Variants of a minibinder against a putative Burkholderiales acetyltransferase

A helical lysine stands out at this site on a putative acetyltransferase from Burkholderiales, offering a binder its charge, its hydrocarbon stem and its backbone.

Target sequence: MKETEFSVAPIRAEHAVQFHQVLDAIARERIYLGQTEARSPAWVSEFVATNIKHDYAQLVALHGEQMIGWCDILPHPLPGFGHGGTLGMGVIKSWRGQGVGQALLAATIESALSRGITRVELEVYAGNAAAIGLYRKHGFVVEGVKRKARILDGRHDDVIMMALLVGMDC

Starting minibinder, 70 residues: MTGSELLDKLRSQGVKIEIIIDSDQLIVAKFDKDGKKYTLVVDKVTDEIDYIDVNVNGKYRRVTVEQLLQ

In silico complex, binder last:
Amino acid sequence: MKETEFSVAPIRAEHAVQFHQVLDAIARERIYLGQTEARSPAWVSEFVATNIKHDYAQLVALHGEQMIGWCDILPHPLPGFGHGGTLGMGVIKSWRGQGVGQALLAATIESALSRGITRVELEVYAGNAAAIGLYRKHGFVVEGVKRKARILDGRHDDVIMMALLVGMDC
Amino acid sequence: MTGSELLDKLRSQGVKIEIIIDSDQLIVAKFDKDGKKYTLVVDKVTDEIDYIDVNVNGKYRRVTVEQLLQ
Repeated sequence: MKETEFSVAPIRAEHAVQFHQVLDAIARERIYLGQTEARSPAWVSEFVATNIKHDYAQLVALHGEQMIGWCDILPHPLPGFGHGGTLGMGVIKSWRGQGVGQALLAATIESALSRGITRVELEVYAGNAAAIGLYRKHGFVVEGVKRKARILDGRHDDVIMMALLVGMDC
Repeated sequence: MTGSELLDKLRSQGVKIEIIIDSDQLIVAKFDKDGKKYTLVVDKVTDEIDYIDVNVNGKYRRVTVEQLLQ
């Protein structure tokens, strides 16, 4: 087997430093994330610790020991909404287009379903055709558009709201 | 081997397949075989196997069709 390989695994506390670095790198691209830089390392470490404590679906992609991406589906806190979760994900630039996002997404949806999540929601900028294509491929459906919801660097972006219903039907 | 052929072969071997995603473009299926947990991803447009992962203690690792079927 030829090894350009990566693995997908649950996040652990020891990943927090790299997770901060990955979040910050992707946020600073000013294209994909709502944030334009990561929160403090301490904030990110606490975020990771809290998610591990609650056993939320939070997975990372690793090439050896290097984190190259993440995906999480965090449940909604309000009563009546606990079957739903919000998806966040990212892959570092050098690893895009190599199947990392697809593997993360499939595994994280599987993990979330096993934890009782049957509705996965996300928001994505309309200009992010690659991500929209990936989500549509996995069965996400557009539920709405927040028109001109963001202005950054002199450009407007629409925010597309998408959702996937899993583990059911009816 | 195509995705449909692999799914049929697994069913013929008595493997119970749980479909997690069945969109217009993609099937994501999971199943247990020989004491191991697998995830199979099939491109529905081409009927090609996109990939197969084995899940060991939560970690997903890529395997080939040959490794799965041996």

The lysine is target K137. The binder lays a sheet across the helices carrying it and target Q102, A103, A106 and E110, while its fifth strand meets target V8 backbone to backbone. Every structure and binding outcome here is computed rather than measured. All swaps are in the binder, and each mutant is built on and compared with the current lead, initially the starting design.

The first mutant is K30->F/D50->V. K30, on strand 2, rests against target E110, and D50, on strand 4, hydrogen-bonds to target Q102 and forms a salt bridge with K137. Introduce these swaps and what you get is a steep decline in predicted binding. No reliable placement emerges, perhaps because hydrophobic side chains now face charged partners.

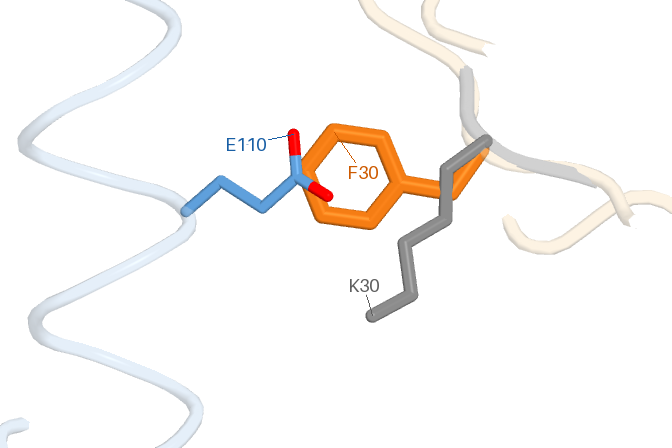
K30->F near target E110, overlaid on the lead's pose, with the old side chain gray, the new one orange and the target blue. Each close-up shows one of several predicted models, with close polar atoms joined by dashes; the text follows the consensus of the predictions, so the two can differ.

Next is Q25->L/L26->K/Y60->H. Loop residue Q25 touches target K137, and L26, on strand 2, touches both K137 and H138. Y60, on strand 5, makes the backbone bond to target V8, lies against V8, A107 and E110, and hydrogen-bonds to E110. This variant's affinity is estimated to be far lower than the current lead's. Its pose is uncertain; a lysine beside target K137 and a smaller ring at 60 are both plausible costs.

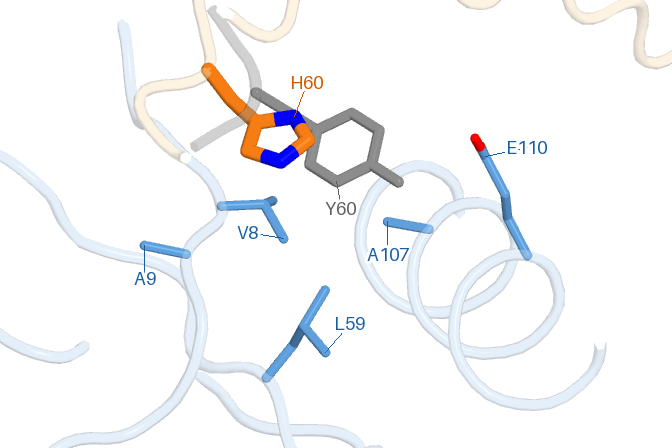
Y60->H overlaid on the lead's pose, with target V8, A9, L59, A107 and E110.

D50->Q/K59->V replaces the aspartate that engages target Q102 and K137, and a strand 5 lysine lying over target S7 and A9. There is reason to expect that the pair makes binding much stronger, and it becomes the current lead. Q50 only grazes the old partners, V59 sits on target A9, and binder R61 now reaches target S7. Valine favors strands and may steady this edge, though neither swap is tested alone.

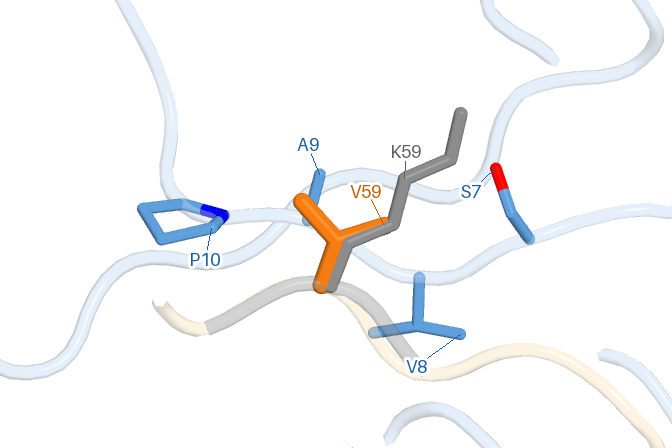
K59->V beside target S7, V8, A9 and P10.

In K30->R/Y60->A/R61->E, the outgoing K30 meets target E110, Y60 nestles among target V8, L59, A107 and E110, and R61 meets target S7. Versus the current lead, the mutant is predicted to bind far worse. It has no dependable pose. Losing the tyrosine ring probably leaves a hollow, but the other swaps may contribute.

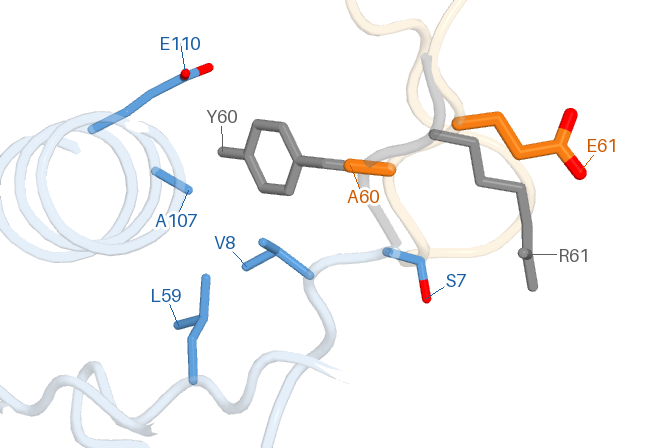
Y60->A/R61->E overlaid on the lead's pose, with target S7, V8, L59, A107 and E110.

L26->E/K30->L/Y60->K changes the leucine on target K137 and H138 and two residues against target E110. Introduce these and what you get is a decline in modelled binding. E26 hydrogen-bonds to target Q102 and H138, and L30 stays on target E110. K60 keeps the backbone bond and forms a salt bridge with target E110, but no longer packs against target V8 or L59, and binder I21 loses target I109. The new polar links apparently do not repay the lost packing.

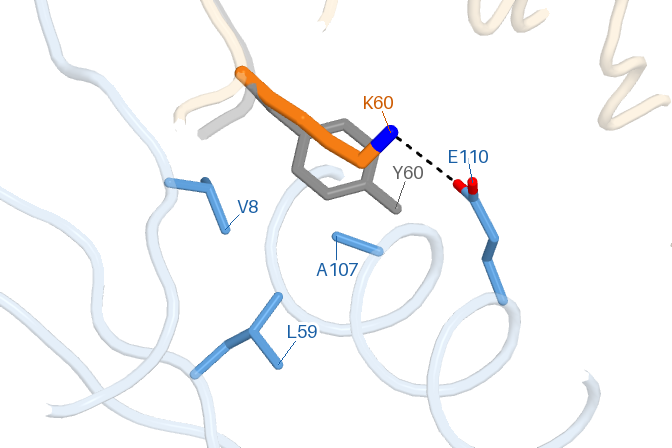
Y60->K among target V8, L59, A107 and E110.

I21->N/Q25->Y alters a strand 1 isoleucine lying on target I109 and H138, and the glutamine on target K137. Affinity is estimated to be far below that of the current lead. The complex cannot be placed with confidence. A polar amide likely suits the patch around target I109 poorly, although the tyrosine's share is unknown.

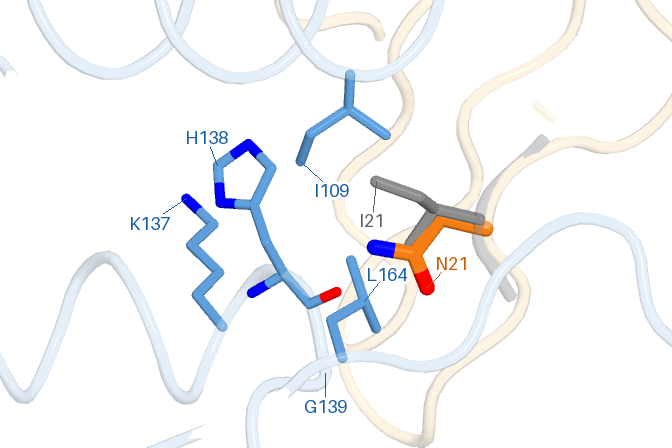
I21->N overlaid on the lead's pose, with target I109, K137, H138, G139 and L164.

In Q25->K/L26->Y/V41->I, the first two positions lean on target K137, with L26 also on target H138, while V41, on strand 3, just brushes target Q102. There is reason to expect much weaker binding. K25 stays on target K137, Y26 adds a hydrogen bond to target Q102, and I41 remains marginal. Binder I20 shifts from target L113 to E110 and binder V28 leaves target A106, suggesting that the bulkier ring displaces the sheet.

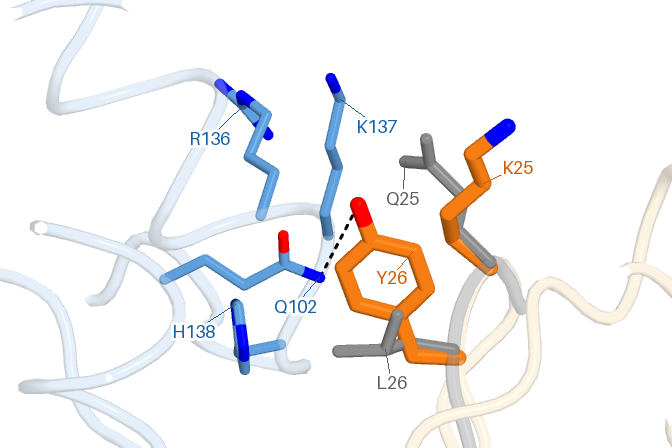
L26->Y/Q25->K near target Q102, R136, K137 and H138.

I20->W/K30->R enlarges the strand 1 residue on target L113 and the lysine on target E110. Versus the current lead, it is computed to bind far worse. No trustworthy pose results, so crowding by the tryptophan is only a guess.

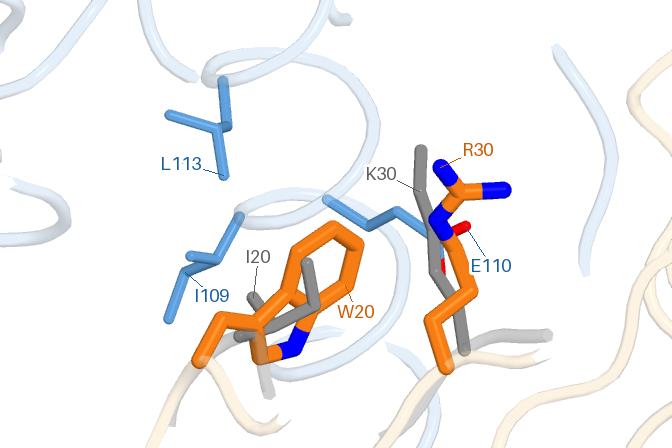
I20->W/K30->R with target I109, E110 and L113.

L26->I/K30->M reshapes the leucine against target K137 and H138 and removes the charge beside target E110. Introduce the pair and what you get is a predicted decline in binding. Both residues keep their partners, binder I20 gains target E110, and binder Q50 hydrogen-bonds to target Q102. The contacts do not explain the drop.

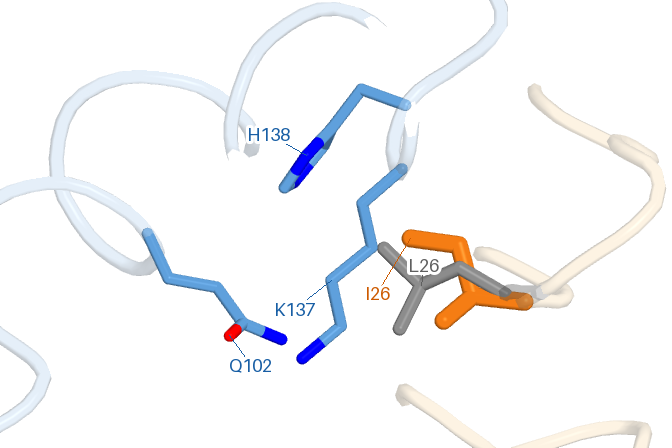
L26->I beside target Q102, K137 and H138.

In Y51->S/G58->L, the strand 4 tyrosine covers target Q102 and A103, and the loop glycine skims target V8, A9 and P10. The variant's affinity is estimated to be much lower than the current lead's. L58 reaches target P10, but S51 holds no lasting contact and binder V28 loses target A106. Serine is probably too short to cover this helix.

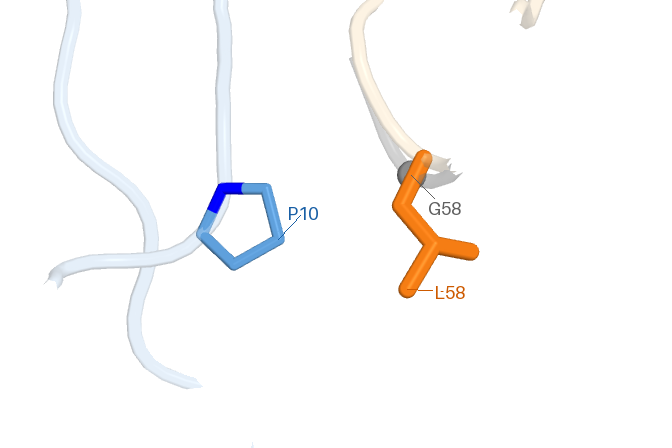
G58->L next to target P10.

S23->W/D43->Q/Y60->K replaces a loop serine hydrogen-bonded to the backbone of target K137, a strand 3 aspartate at the fringe of that lysine, and the tyrosine between target V8 and E110. There is reason to expect that this makes binding far weaker. With no settled pose, the cause is unclear, though the serine's bond and the tyrosine's packing may both be missed.

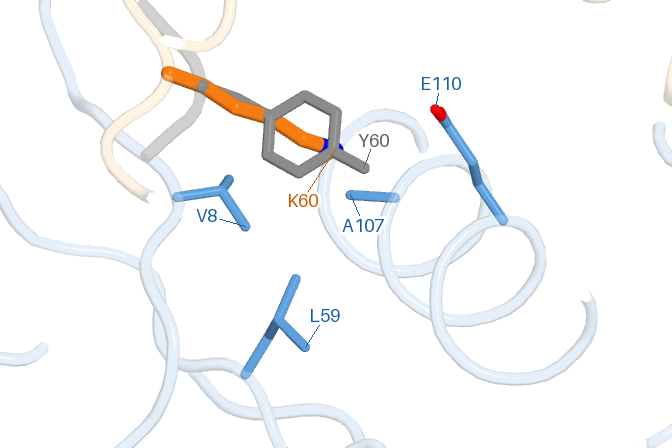
Y60->K overlaid on the lead's pose, with target V8, L59, A107 and E110.

Y51->M/D53->L lies on strand 4, where Y51 covers target Q102 and A103 and D53 has no consistent partner. Versus the current lead, it is predicted to bind better, and both swaps are carried forward. M51 lies on target G99 and A103, and L53 joins it on A103. Binder Q50 and R62 gain hydrogen bonds to target K137 and the T4 backbone respectively, although binder V28 leaves target A106. The small target residues likely leave room for aliphatic side chains to settle against the helix.

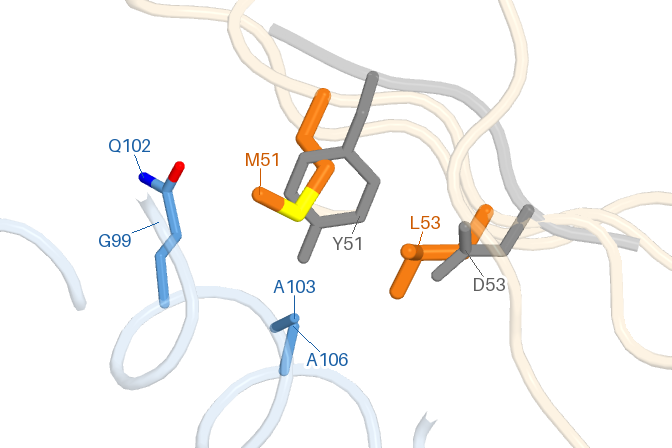
Y51->M/D53->L with target G99, Q102, A103 and A106.

In V41->L/Q50->D/V54->L, V41 scarcely reaches target Q102 and A106, Q50 hydrogen-bonds to target Q102 and K137, and V54, on strand 4, has no stable contact. Affinity is estimated to be higher than that of the current lead, which this mutant replaces. L41 rests on target Q102 and A106, and D50 keeps the Q102 bond while restoring the K137 salt bridge. L54 stays off the interface, and binder Y60 loses its packing against target V8. Longer reach and charge pairing probably help. The aspartate's return also hints that V59 drove the earlier gain.

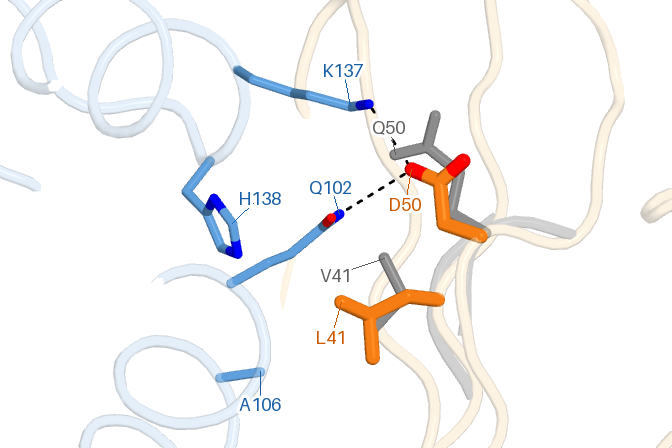
Q50->D/V41->L with target Q102, A106, K137 and H138.

I20->V/S23->W/G58->W changes the isoleucine now on target E110, the serine bonded to target K137, and the glycine near target P10. There is reason to expect far weaker binding. W23 spreads over target G139, V141 and L164, and W58 over target P10, E110, S111 and S114. However, V20 hardly meets the target, the serine's bond is gone, and binder I21 loses target I109, H138 and L164. The large rings may prop strand 1 away.

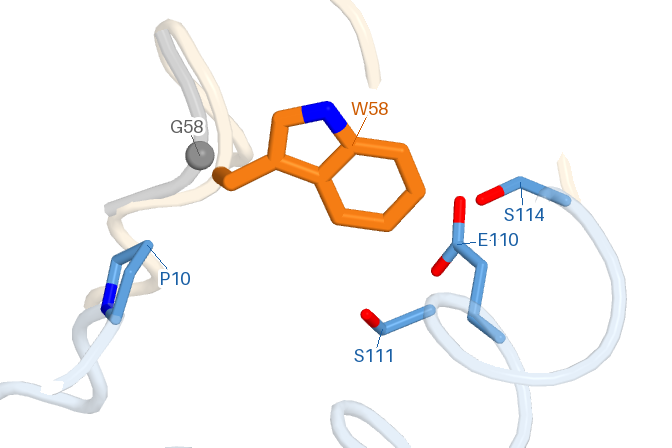
G58->W among target P10, E110, S111 and S114.

In S23->T/M51->L/R61->T, S23 bonds to the target K137 backbone, M51 covers target G99 and A103, and R61 touches target S7. Versus the current lead, the mutant is modelled to bind worse. T23 keeps the bond, L51 trades target G99 for Q102, T61 falls almost out of reach, and binder I21 loses target L164. Small packing losses may add up.

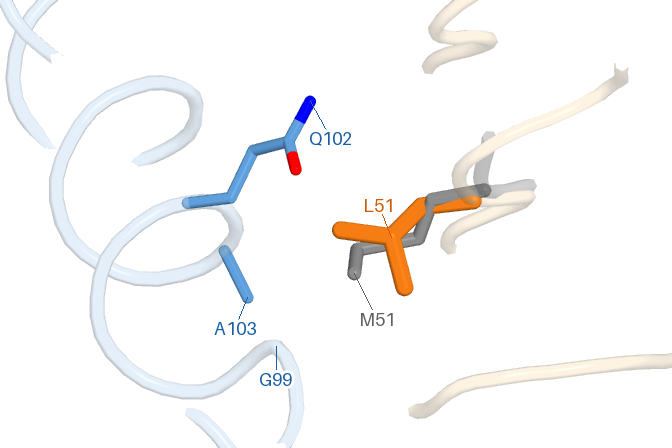
M51->L beside target G99, Q102 and A103.

S23->Y/L26->E replaces the serine bonded to target K137 and the leucine against target K137 and H138. Introduce both and what you get is a decline in computed binding. Y23 lies on target G139 and L164 and hydrogen-bonds to the target L165 backbone, while E26 adds a salt bridge with target K137. The contacts give no clear cause, but burying a carboxylate near binder D43 and D50 could be costly.

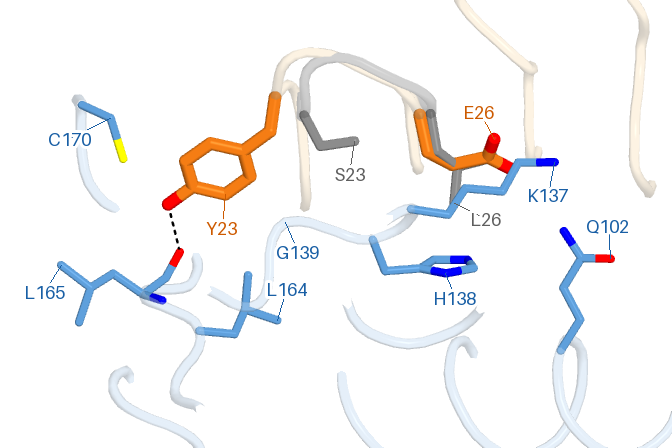
S23->Y/L26->E with target K137, H138, G139, L164 and L165.

Q25->K/R61->K changes the residues resting on target K137 and S7 respectively. Affinity is estimated to be close to that of the current lead, which is kept. Each lysine retains the old contact, suggesting that another long polar side chain can serve at these positions.

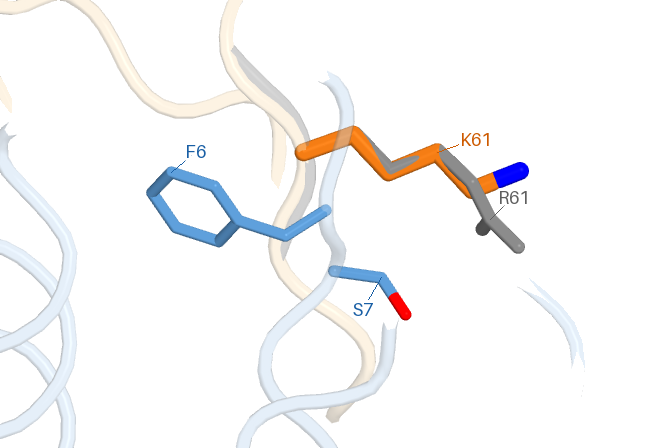
R61->K beside target F6 and S7.

The best design overall carries V41->L/Y51->M/D53->L/V54->L/K59->V, with position 50 back at aspartate. Its interface is confidently modelled, and it is predicted to bind far better than the start.

Final sequence: MTGSELLDKLRSQGVKIEIIIDSDQLIVAKFDKDGKKYTLLVDKVTDEIDMILLNVNGVYRRVTVEQLLQ

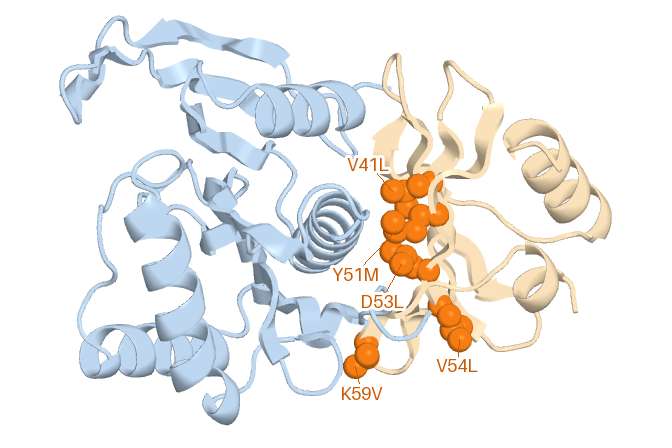
The whole final complex, with the target pale blue, the binder pale orange and side chains that differ from the start as orange spheres.

The predictions favor a sheet with an aliphatic face and well-placed polar partners, though every swap is judged in company with others. Binder L41, M51 and L53 cover target G99, Q102, A103 and A106, and binder I21 fills the patch at target I109, H138 and L164. Around target K137, the favored binder residues are aspartates at 43 and 50 for its charge, leucine at 26 for its stem and a small serine at 23 for its backbone. Strand 5 does best with valine at 59, a long basic residue at 61 and tyrosine at 60, which pairs with target V8 and joins binder K30 and T39 around target E110.

The predictions disfavor mutants that replace binder Y60, L26 or K30, put small polar residues at 21 or 51, or add bulk at 20, 23 or 58. Extra hydrogen bonds and rim contacts are not expected to pay when they cost the packing already in place.